# Substitutions in a minibinder against a nuclear transport factor 2 family protein

Target, from Planctomycetota (possibly a single domain of the protein): MATQVDTKIAEAQIHHLMDDWARAARDKDIDGIMACYTPDIVSFDMIPPLQYVGAEAYRKDWQMGFEMCQEAGDFETRDETLAVGADVAFCHRLNRMSGTDEEGNAFDCWVRWTQCFKKVHGKWLIAHEHISVPLDMQTNQALTDLKP

Starting binder, 70 residues: GKAKIRERLLARVRRLLRKLRRVLREHGPDSPEGAEARERQELARNFAYKVMLLNPSDDPPAVIAELAEP

Predicted complex (target, then binder):
């Protein structure tokens, strides 16, 4: 059973991991971001395929995104909740993905981002993540313009 | 804004898809180079579909059909 001190230590470790993940994403650091995941990560993205199974497959998806998205962007986080057990944890939040095009025009999109963590050999890693946007019930289209 | 970002990202995807089609023509679909090119085409198409999801175009079915061409 985890104590209050153990829970606070785990929270700090998981927040450090999420900071490393966000930094690697901003820097397009493929080795840095993949180091945050378990080898058997399962990921649910907003589009096909239905899932990515394993870090080897998921690396290819991240690498394609980094290759295509060369512009600087930012991650802003709102409504973060972290729940921590002894050897598993989960976090859900809203992330604003934003940037500026070559002409200086700003853009943004808010998405729902869930990350689930496992403690493996004393180290917290991301074992699952799920990224989504809601659907419009009348049009059956994704809603990418909602804001917190 | 979003439309201009969409068009730039789609242009990058189209360039990569053209390059990969040349690889397939040169090496054939059953070669190691061809198999890798097909895998990369699928990744690039999926990236473009995400771009269009987040930044809808005026005619999404036409763009999707174009990107799916072998």
């Amino acid at each position: 059973m985890a104590t209050q001190v153990d829970t606070k230590i785990a929270e700090a470790q998981i927040h450090h991991l999420m900071d490393d993940w966000a930094r690697a994403a901003r820097d397009k650091d493929i080795d840095g971001i993949m180091a945050c995941y378990t080898p058997d990560i399962v990921s649910f993205d907003m589009i096909p395929p239905l899932q990515y199974v394993g870090a080897e497959a998921y690396r290819k998806d991240w690498q394609m995104g980094f290759e295509m998205c060369q512009e600087a962007g930012d991650f802003e986080t709102r409504d973060e909740t972290l729940a921590v057990g002894a050897d598993v944890a989960f976090c859900h939040r809203l992330n604003r993905m934003s940037g500026t095009d070559e002409e200086g025009n700003a853009f943004d999109c808010w998405v729902r981002w869930t990350q689930c963590f496992k403690k493996v050999h004393g180290k917290w890693l991301i074992a699952h993540e799920h990224i989504s946007v809601p659907l419009d019930m009348q049009t059956n289209q994704a809603l990418t313009d909602l804001k917190p | 804004g979003k439309a201009k970002i969409r068009e730039r990202l789609l242009a990058r995807v189209r360039r990569l898809l053209r390059k990969l089609r040349r690889v397939l023509r040169e090496h054939g679909p059953d070669s190691p180079e061809g198999a890798e090119a097909r895998e990369r085409q699928e990744l690039a198409r999926n990236f473009a579909y995400k771009v269009m999801l987040l930044n809808p175009s005026d005619d999404p079915p036409a763009v999707i059909a174009e990107l799916a061409e072998p």

The site included a helical stretch of the target around K60, M64 and M68, a loop carrying M46 and I47, and the region from D101 to F107. The binder met it with helices 1 and 2. All structures and binding outcomes here were computed, and none was measured in an experiment. Each trial modified the running best, initially the starting binder.

## Trial 1: L53K

The predicted binding outcome for L53K was a large loss against the starting binder. In helix 2, leucine had rested against target M46 and A142, whereas the lysine variant could not be placed reliably. A charge probably suited this nonpolar patch poorly.

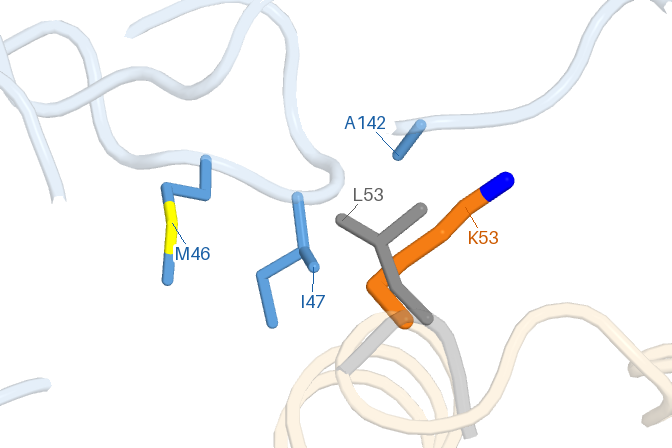
L53K near target M46, I47 and A142, with the old side chain gray, the new one orange and target residues blue. Each close-up shows one of several predicted models, with close polar atoms joined by dashes; only those that persist from model to model count as bonds in the text.

## Trial 2: L54F

L54F rendered the binder more potent in the prediction and became the running best. Leucine in helix 2 had reached only target M46; phenylalanine added C109, V111 and T144. The larger ring apparently filled a mostly hydrophobic surface, outweighing contacts lost at binder K2, V13 and K50.

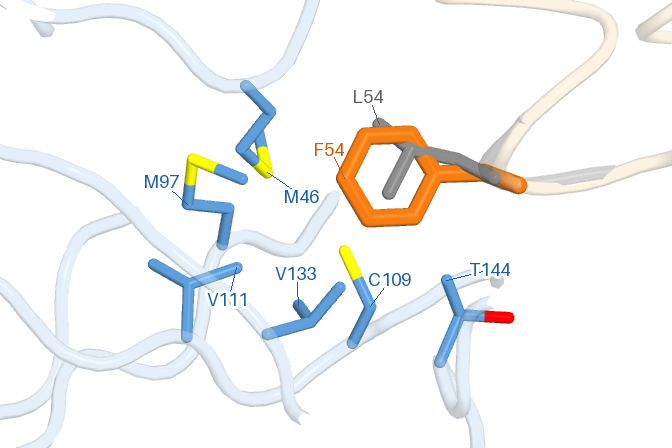
L54F with target M46, C109, V111, V133 and T144.

## Trial 3: E39L and F47W

E39L with F47W was predicted to make a far looser binder and was dropped. In helix 2, leucine gave up the salt bridge to target K60. Tryptophan added hydrogen bonds to target D61 and contact with I47 and M64, but left M68. Binder R12 also lost its salt bridge to target E71. Neither substitution could be blamed separately.

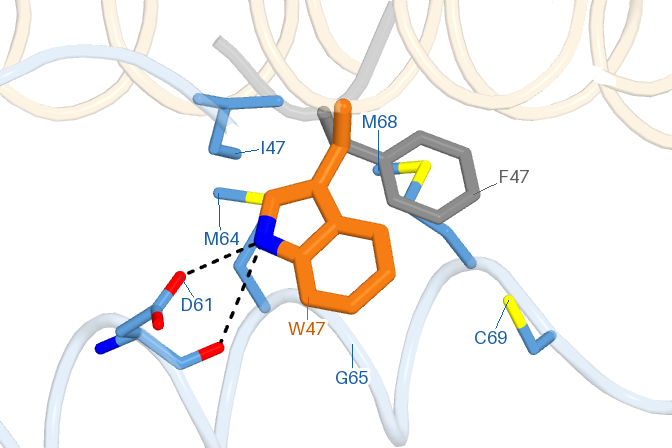
F47W with target I47, D61, M64, G65, M68 and C69.

## Trial 4: I5M

Carrying I5M, the modelled complex appeared more stable, and it became the running best. Isoleucine in helix 1 had touched target D101 and F107. Methionine kept both and reached E71, T100 and N105, probably because it is longer and more flexible. Binder G1 and K4 also engaged target N105, and binder R8 paired with target E103.

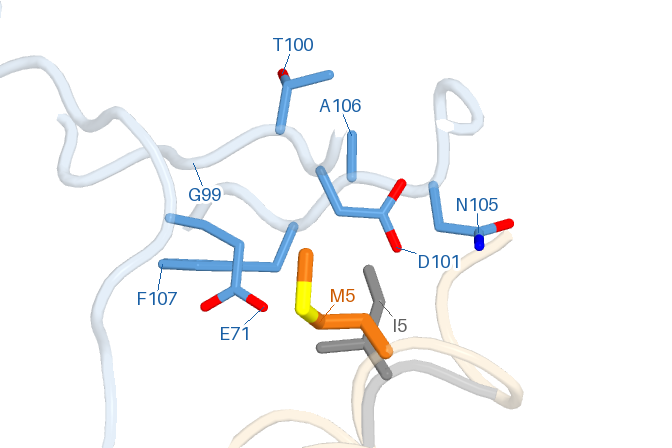
I5M with target E71, T100, D101, N105 and F107.

## Trial 5: K4R

For the K4R variant, predicted binding showed a loss relative to the running best. Arginine kept this helix 1 position's salt bridge to target E103, but both the lysine's contact with target N105 and binder G1's backbone hydrogen bond to it disappeared. Preserving the charge was apparently insufficient.

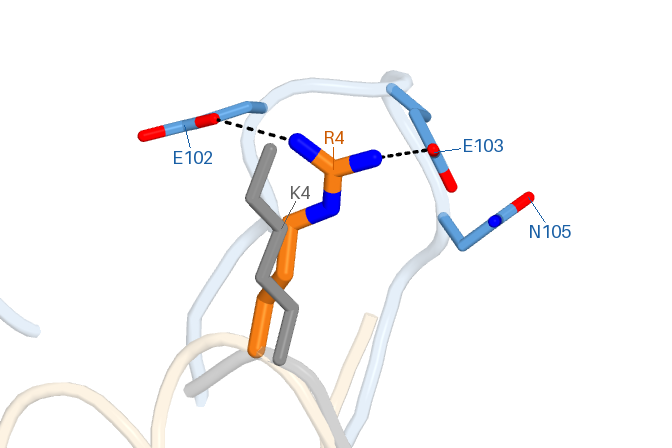
K4R with target E102, E103 and N105.

## Trial 6: L53R

L53R seemed to diminish predicted affinity sharply and was set aside. Arginine replaced leucine's packing against target A142 with a hydrogen bond to its backbone, while several helix 1 contacts fell away. As with lysine, a long, charged side chain looked a poor replacement for nonpolar packing.

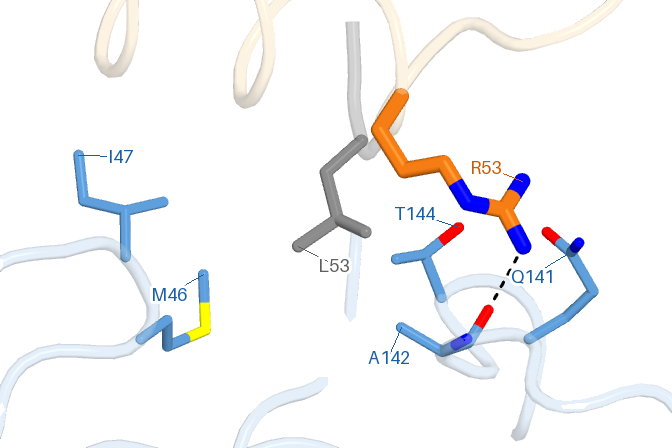
L53R with target M46, I47, A142 and T144.

## Trial 7: F47V

Against the running best, the computed outcome for F47V was a large loss. Phenylalanine had lain across target G65, M68 and C69, while valine reached M64 and M68. Binder G1, K4 and M5 also let go of target N105. Valine was probably too short to cover the surface that glycine leaves open.

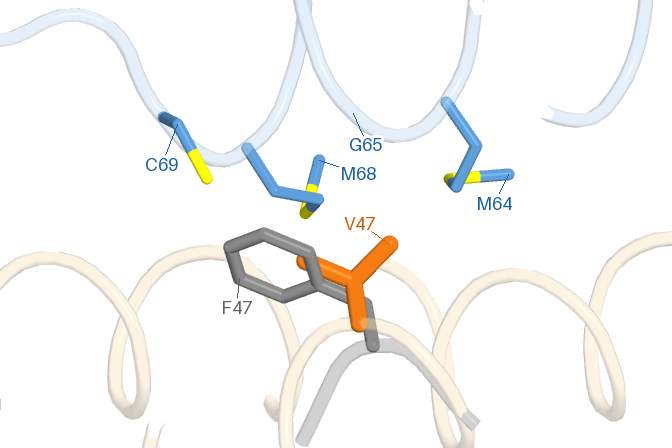
F47V with target M64, G65, M68 and C69.

## Trial 8: A44Y

A44Y rendered the binder far less potent in the model and was discarded. Alanine in helix 2 had sat against target M64, and tyrosine yielded no dependable bound arrangement. The likely cause was too little room for a ring between the helices.

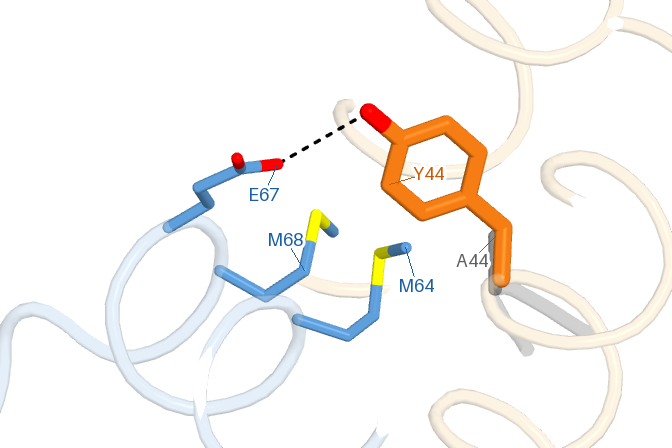
A44Y with target M64, E67 and M68.

## Trial 9: G1S and R8K

G1S with R8K was predicted to make a tighter binder, which became the running best. At the N-terminus, serine kept glycine's backbone hydrogen bond to target N105. In helix 1, arginine had formed salt bridges with target D101 and E103; lysine paired with D101 and E71. The shorter cation may have fitted this acidic cluster better, but neither substitution was tested alone.

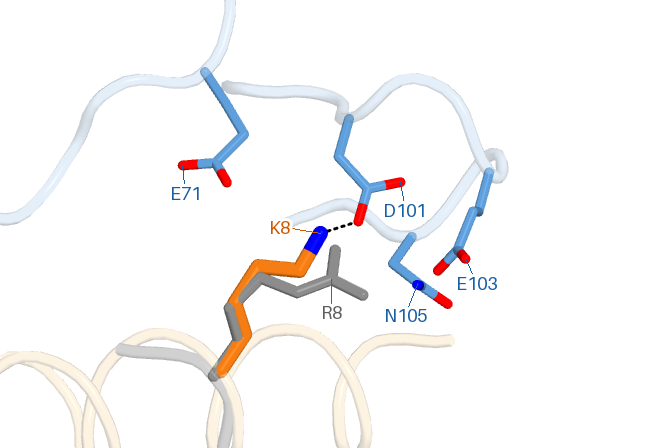
R8K with target E71, D101, E103 and N105.

## Trial 10: K2L and F54P

With K2L and F54P, the modelled complex appeared much less stable, and neither was kept. In helix 1, lysine had only grazed target A106, whereas leucine met F107. Proline contacted target T144 and made a backbone hydrogen bond to it, but lost the ring's contacts with M46, C109, V111 and V133. That lost packing, and proline's tendency to disrupt helices, plausibly mattered, though the substitutions were not separated.

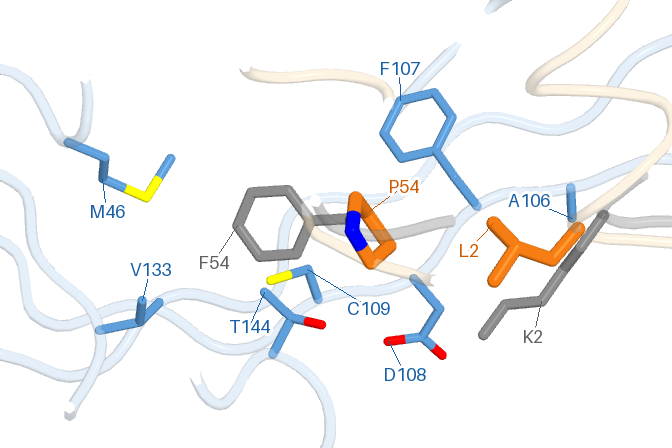
F54P and K2L with target M46, F107, C109, V133 and T144.

## Trial 11: F47Y

Predicted binding for the F47Y variant was roughly at parity with the running best, which stayed unchanged. Tyrosine kept target G65, traded M68 and C69 for I47 and M64, and hydrogen-bonded to D61. Binder K4 and M5 lost contact with target N105. The new polar interactions may have just offset the lost packing.

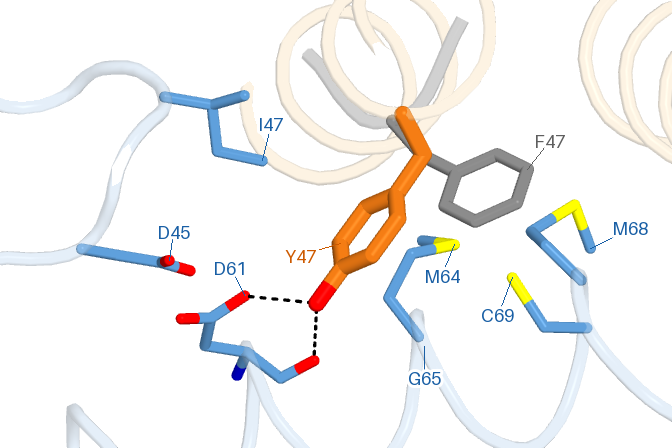
F47Y with target I47, D61, M64, G65, M68 and C69.

## Trial 12: L9Q

L9Q seemed to diminish predicted affinity and was not kept. Leucine in helix 1 had brushed target M68, C69 and E71, and glutamine brushed only C69 and E71. Such faint contacts explained little, although a polar amide may have been unwelcome beside the nonpolar M68.

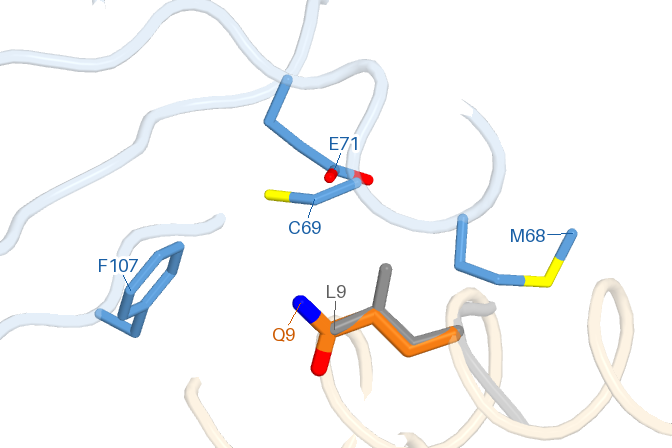
L9Q with target M68, C69, E71 and F107.

## Trial 13: K2I

The predicted outcome for K2I was a loss against the running best. Lysine and isoleucine both merely skimmed target A106, so the contacts did not explain the result.

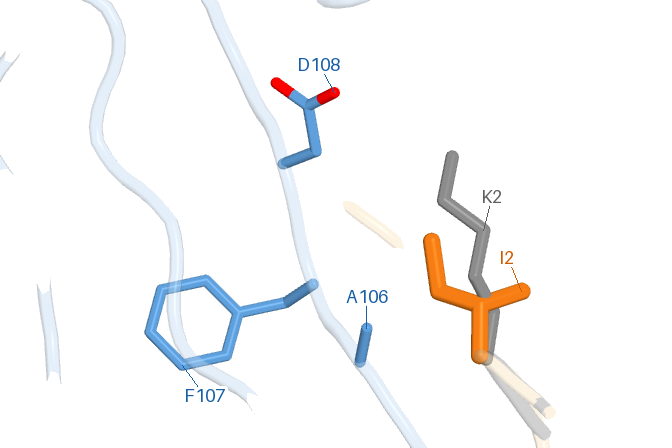
K2I with target A106, F107 and D108.

## Trial 14: R40N

R40N rendered the binder less potent in the prediction and was dropped. Arginine in helix 2 had formed a salt bridge with target E67. Asparagine, shorter and neutral, only grazed target M64, so the missing charge pair was the likely cost.

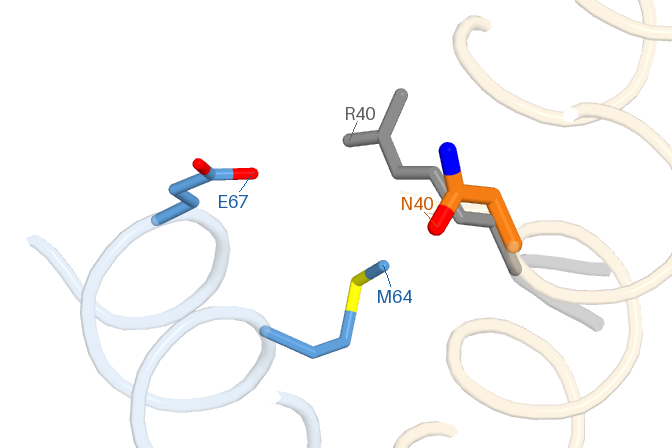
R40N with target M64 and E67.

## Trial 15: K2R and R12N

K2R with R12N was predicted to make a much looser binder and was set aside. The new arginine reached target F107. Further along helix 1, asparagine kept the hydrogen bond to target M68's backbone but lost the packing against M68 and the salt bridge to E71. Binder F47 also left target C69. These losses suggested a role for R12, without isolating it.

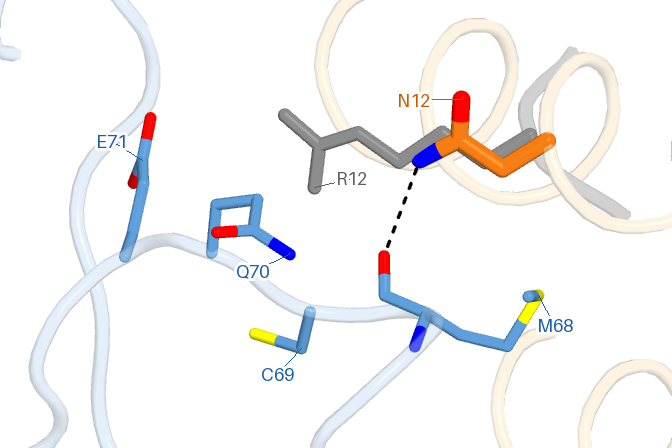
R12N with target M68, C69, Q70 and E71.

## Trial 16: F47S

Carrying F47S, the modelled complex appeared far less stable than the running best. The ring's packing across target G65, M68 and C69 gave way to an uncertain binding position. Small, polar serine presumably left that surface uncovered, reinforcing the valine result.

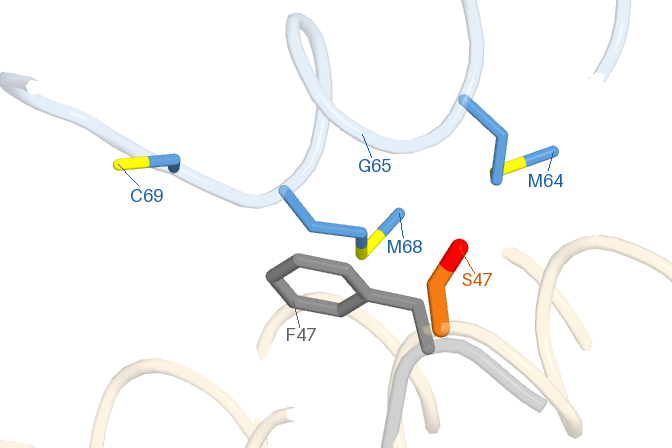
F47S with target M64, G65, M68 and C69.

## Trial 17: K8E

For the K8E variant, computed binding showed a large loss relative to the running best. Lysine's salt bridges to target E71 and D101 vanished, and glutamate found no lasting partner. Binder M5 and L53 also lost contacts. The acidic cluster probably repelled the reversed charge.

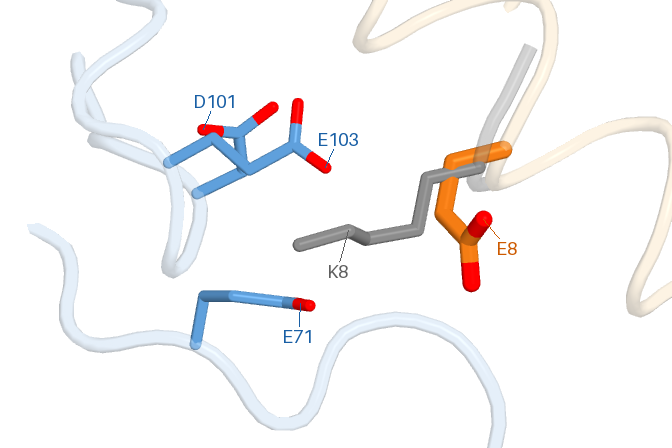
K8E with target E71, D101 and E103.

## Trial 18: M5Q and F47M

M5Q with F47M seemed to diminish predicted affinity greatly, and both were discarded. Methionine's broad contact around target T100 to F107 and phenylalanine's around G65 to C69 gave way to an unresolved binding mode. Added polarity at position 5, the missing ring at 47, or both could have been responsible.

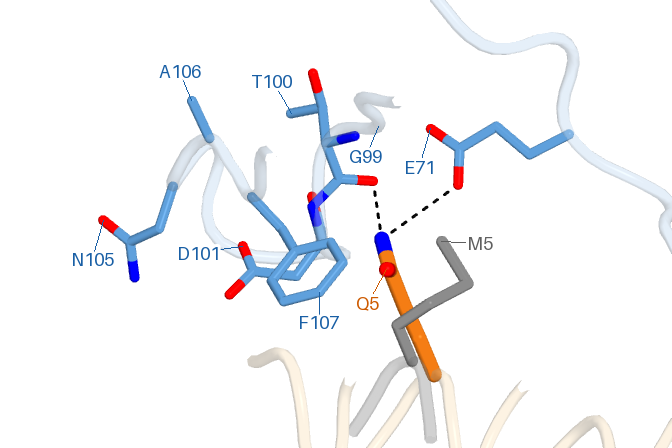
M5Q with target E71, T100, D101, N105, A106 and F107.

## Trial 19: K8R and F47I

The predicted outcome for K8R with F47I was a large loss, leaving the running best unchanged. Lysine had paired with target E71 and D101, and phenylalanine had covered G65, M68 and C69, but this variant could not be positioned with confidence. Earlier designs had accommodated arginine at 8, so suspicion fell on isoleucine, branched like valine, although it was not tested alone.

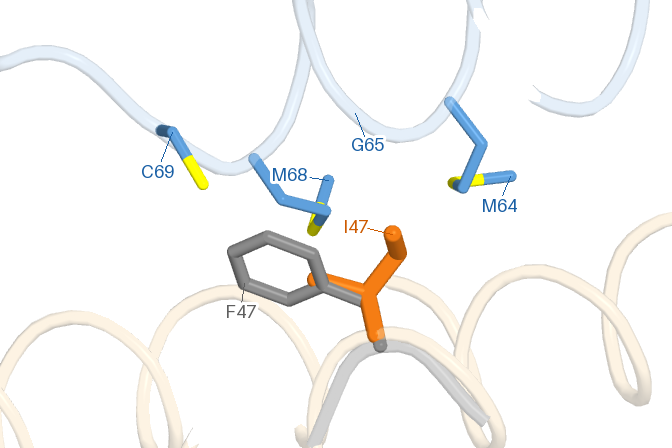
F47I with target M64, G65, M68 and C69.

## The overall best design

The best design came from trial 9 and carried G1S, I5M, R8K and L54F. Its interface was modelled with confidence, and its predicted binding was far better than the starting binder's.

Final binder: SKAKMREKLLARVRRLLRKLRRVLREHGPDSPEGAEARERQELARNFAYKVMLFNPSDDPPAVIAELAEP

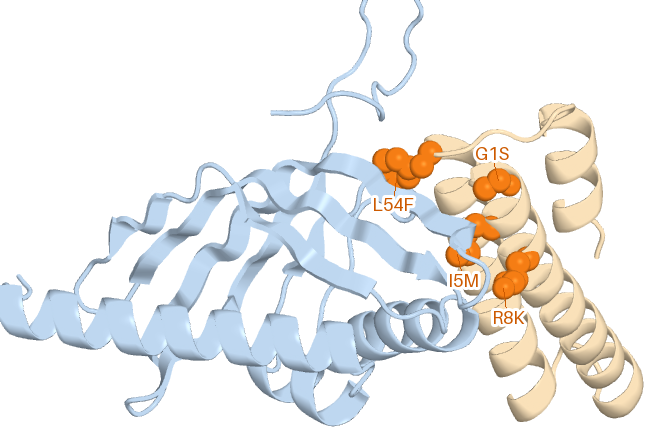
The final complex, with the target pale blue, the binder pale orange and side chains that differ from the start as orange spheres.

## What this target wants from a binder

The predictions favored hydrophobic packing at several binder positions. Position 47 needed a ring over target G65, with phenylalanine and tyrosine about equal. Phenylalanine at 54 covered target M46, C109, V111, V133 and T144, and methionine at 5 spread across the T100 to F107 region. Leucine suited position 53, and small alanine suited 44, against target M64.

Around this packing, the predictions favored complementary charges: a cation at binder position 8 for target E71 and D101, arginine at 40 for target E67, and lysine over arginine at 4. Binder R12 and E39, paired with target E71 and K60, also looked worth keeping, though they were changed only alongside other residues.

The predictions disfavored small side chains at binder position 47, a bulky ring at 44, positive charge at 53 and negative charge at 8, along with glutamine at 9 and isoleucine at 2. New hydrogen bonds that came at the expense of existing packing brought no predicted gain.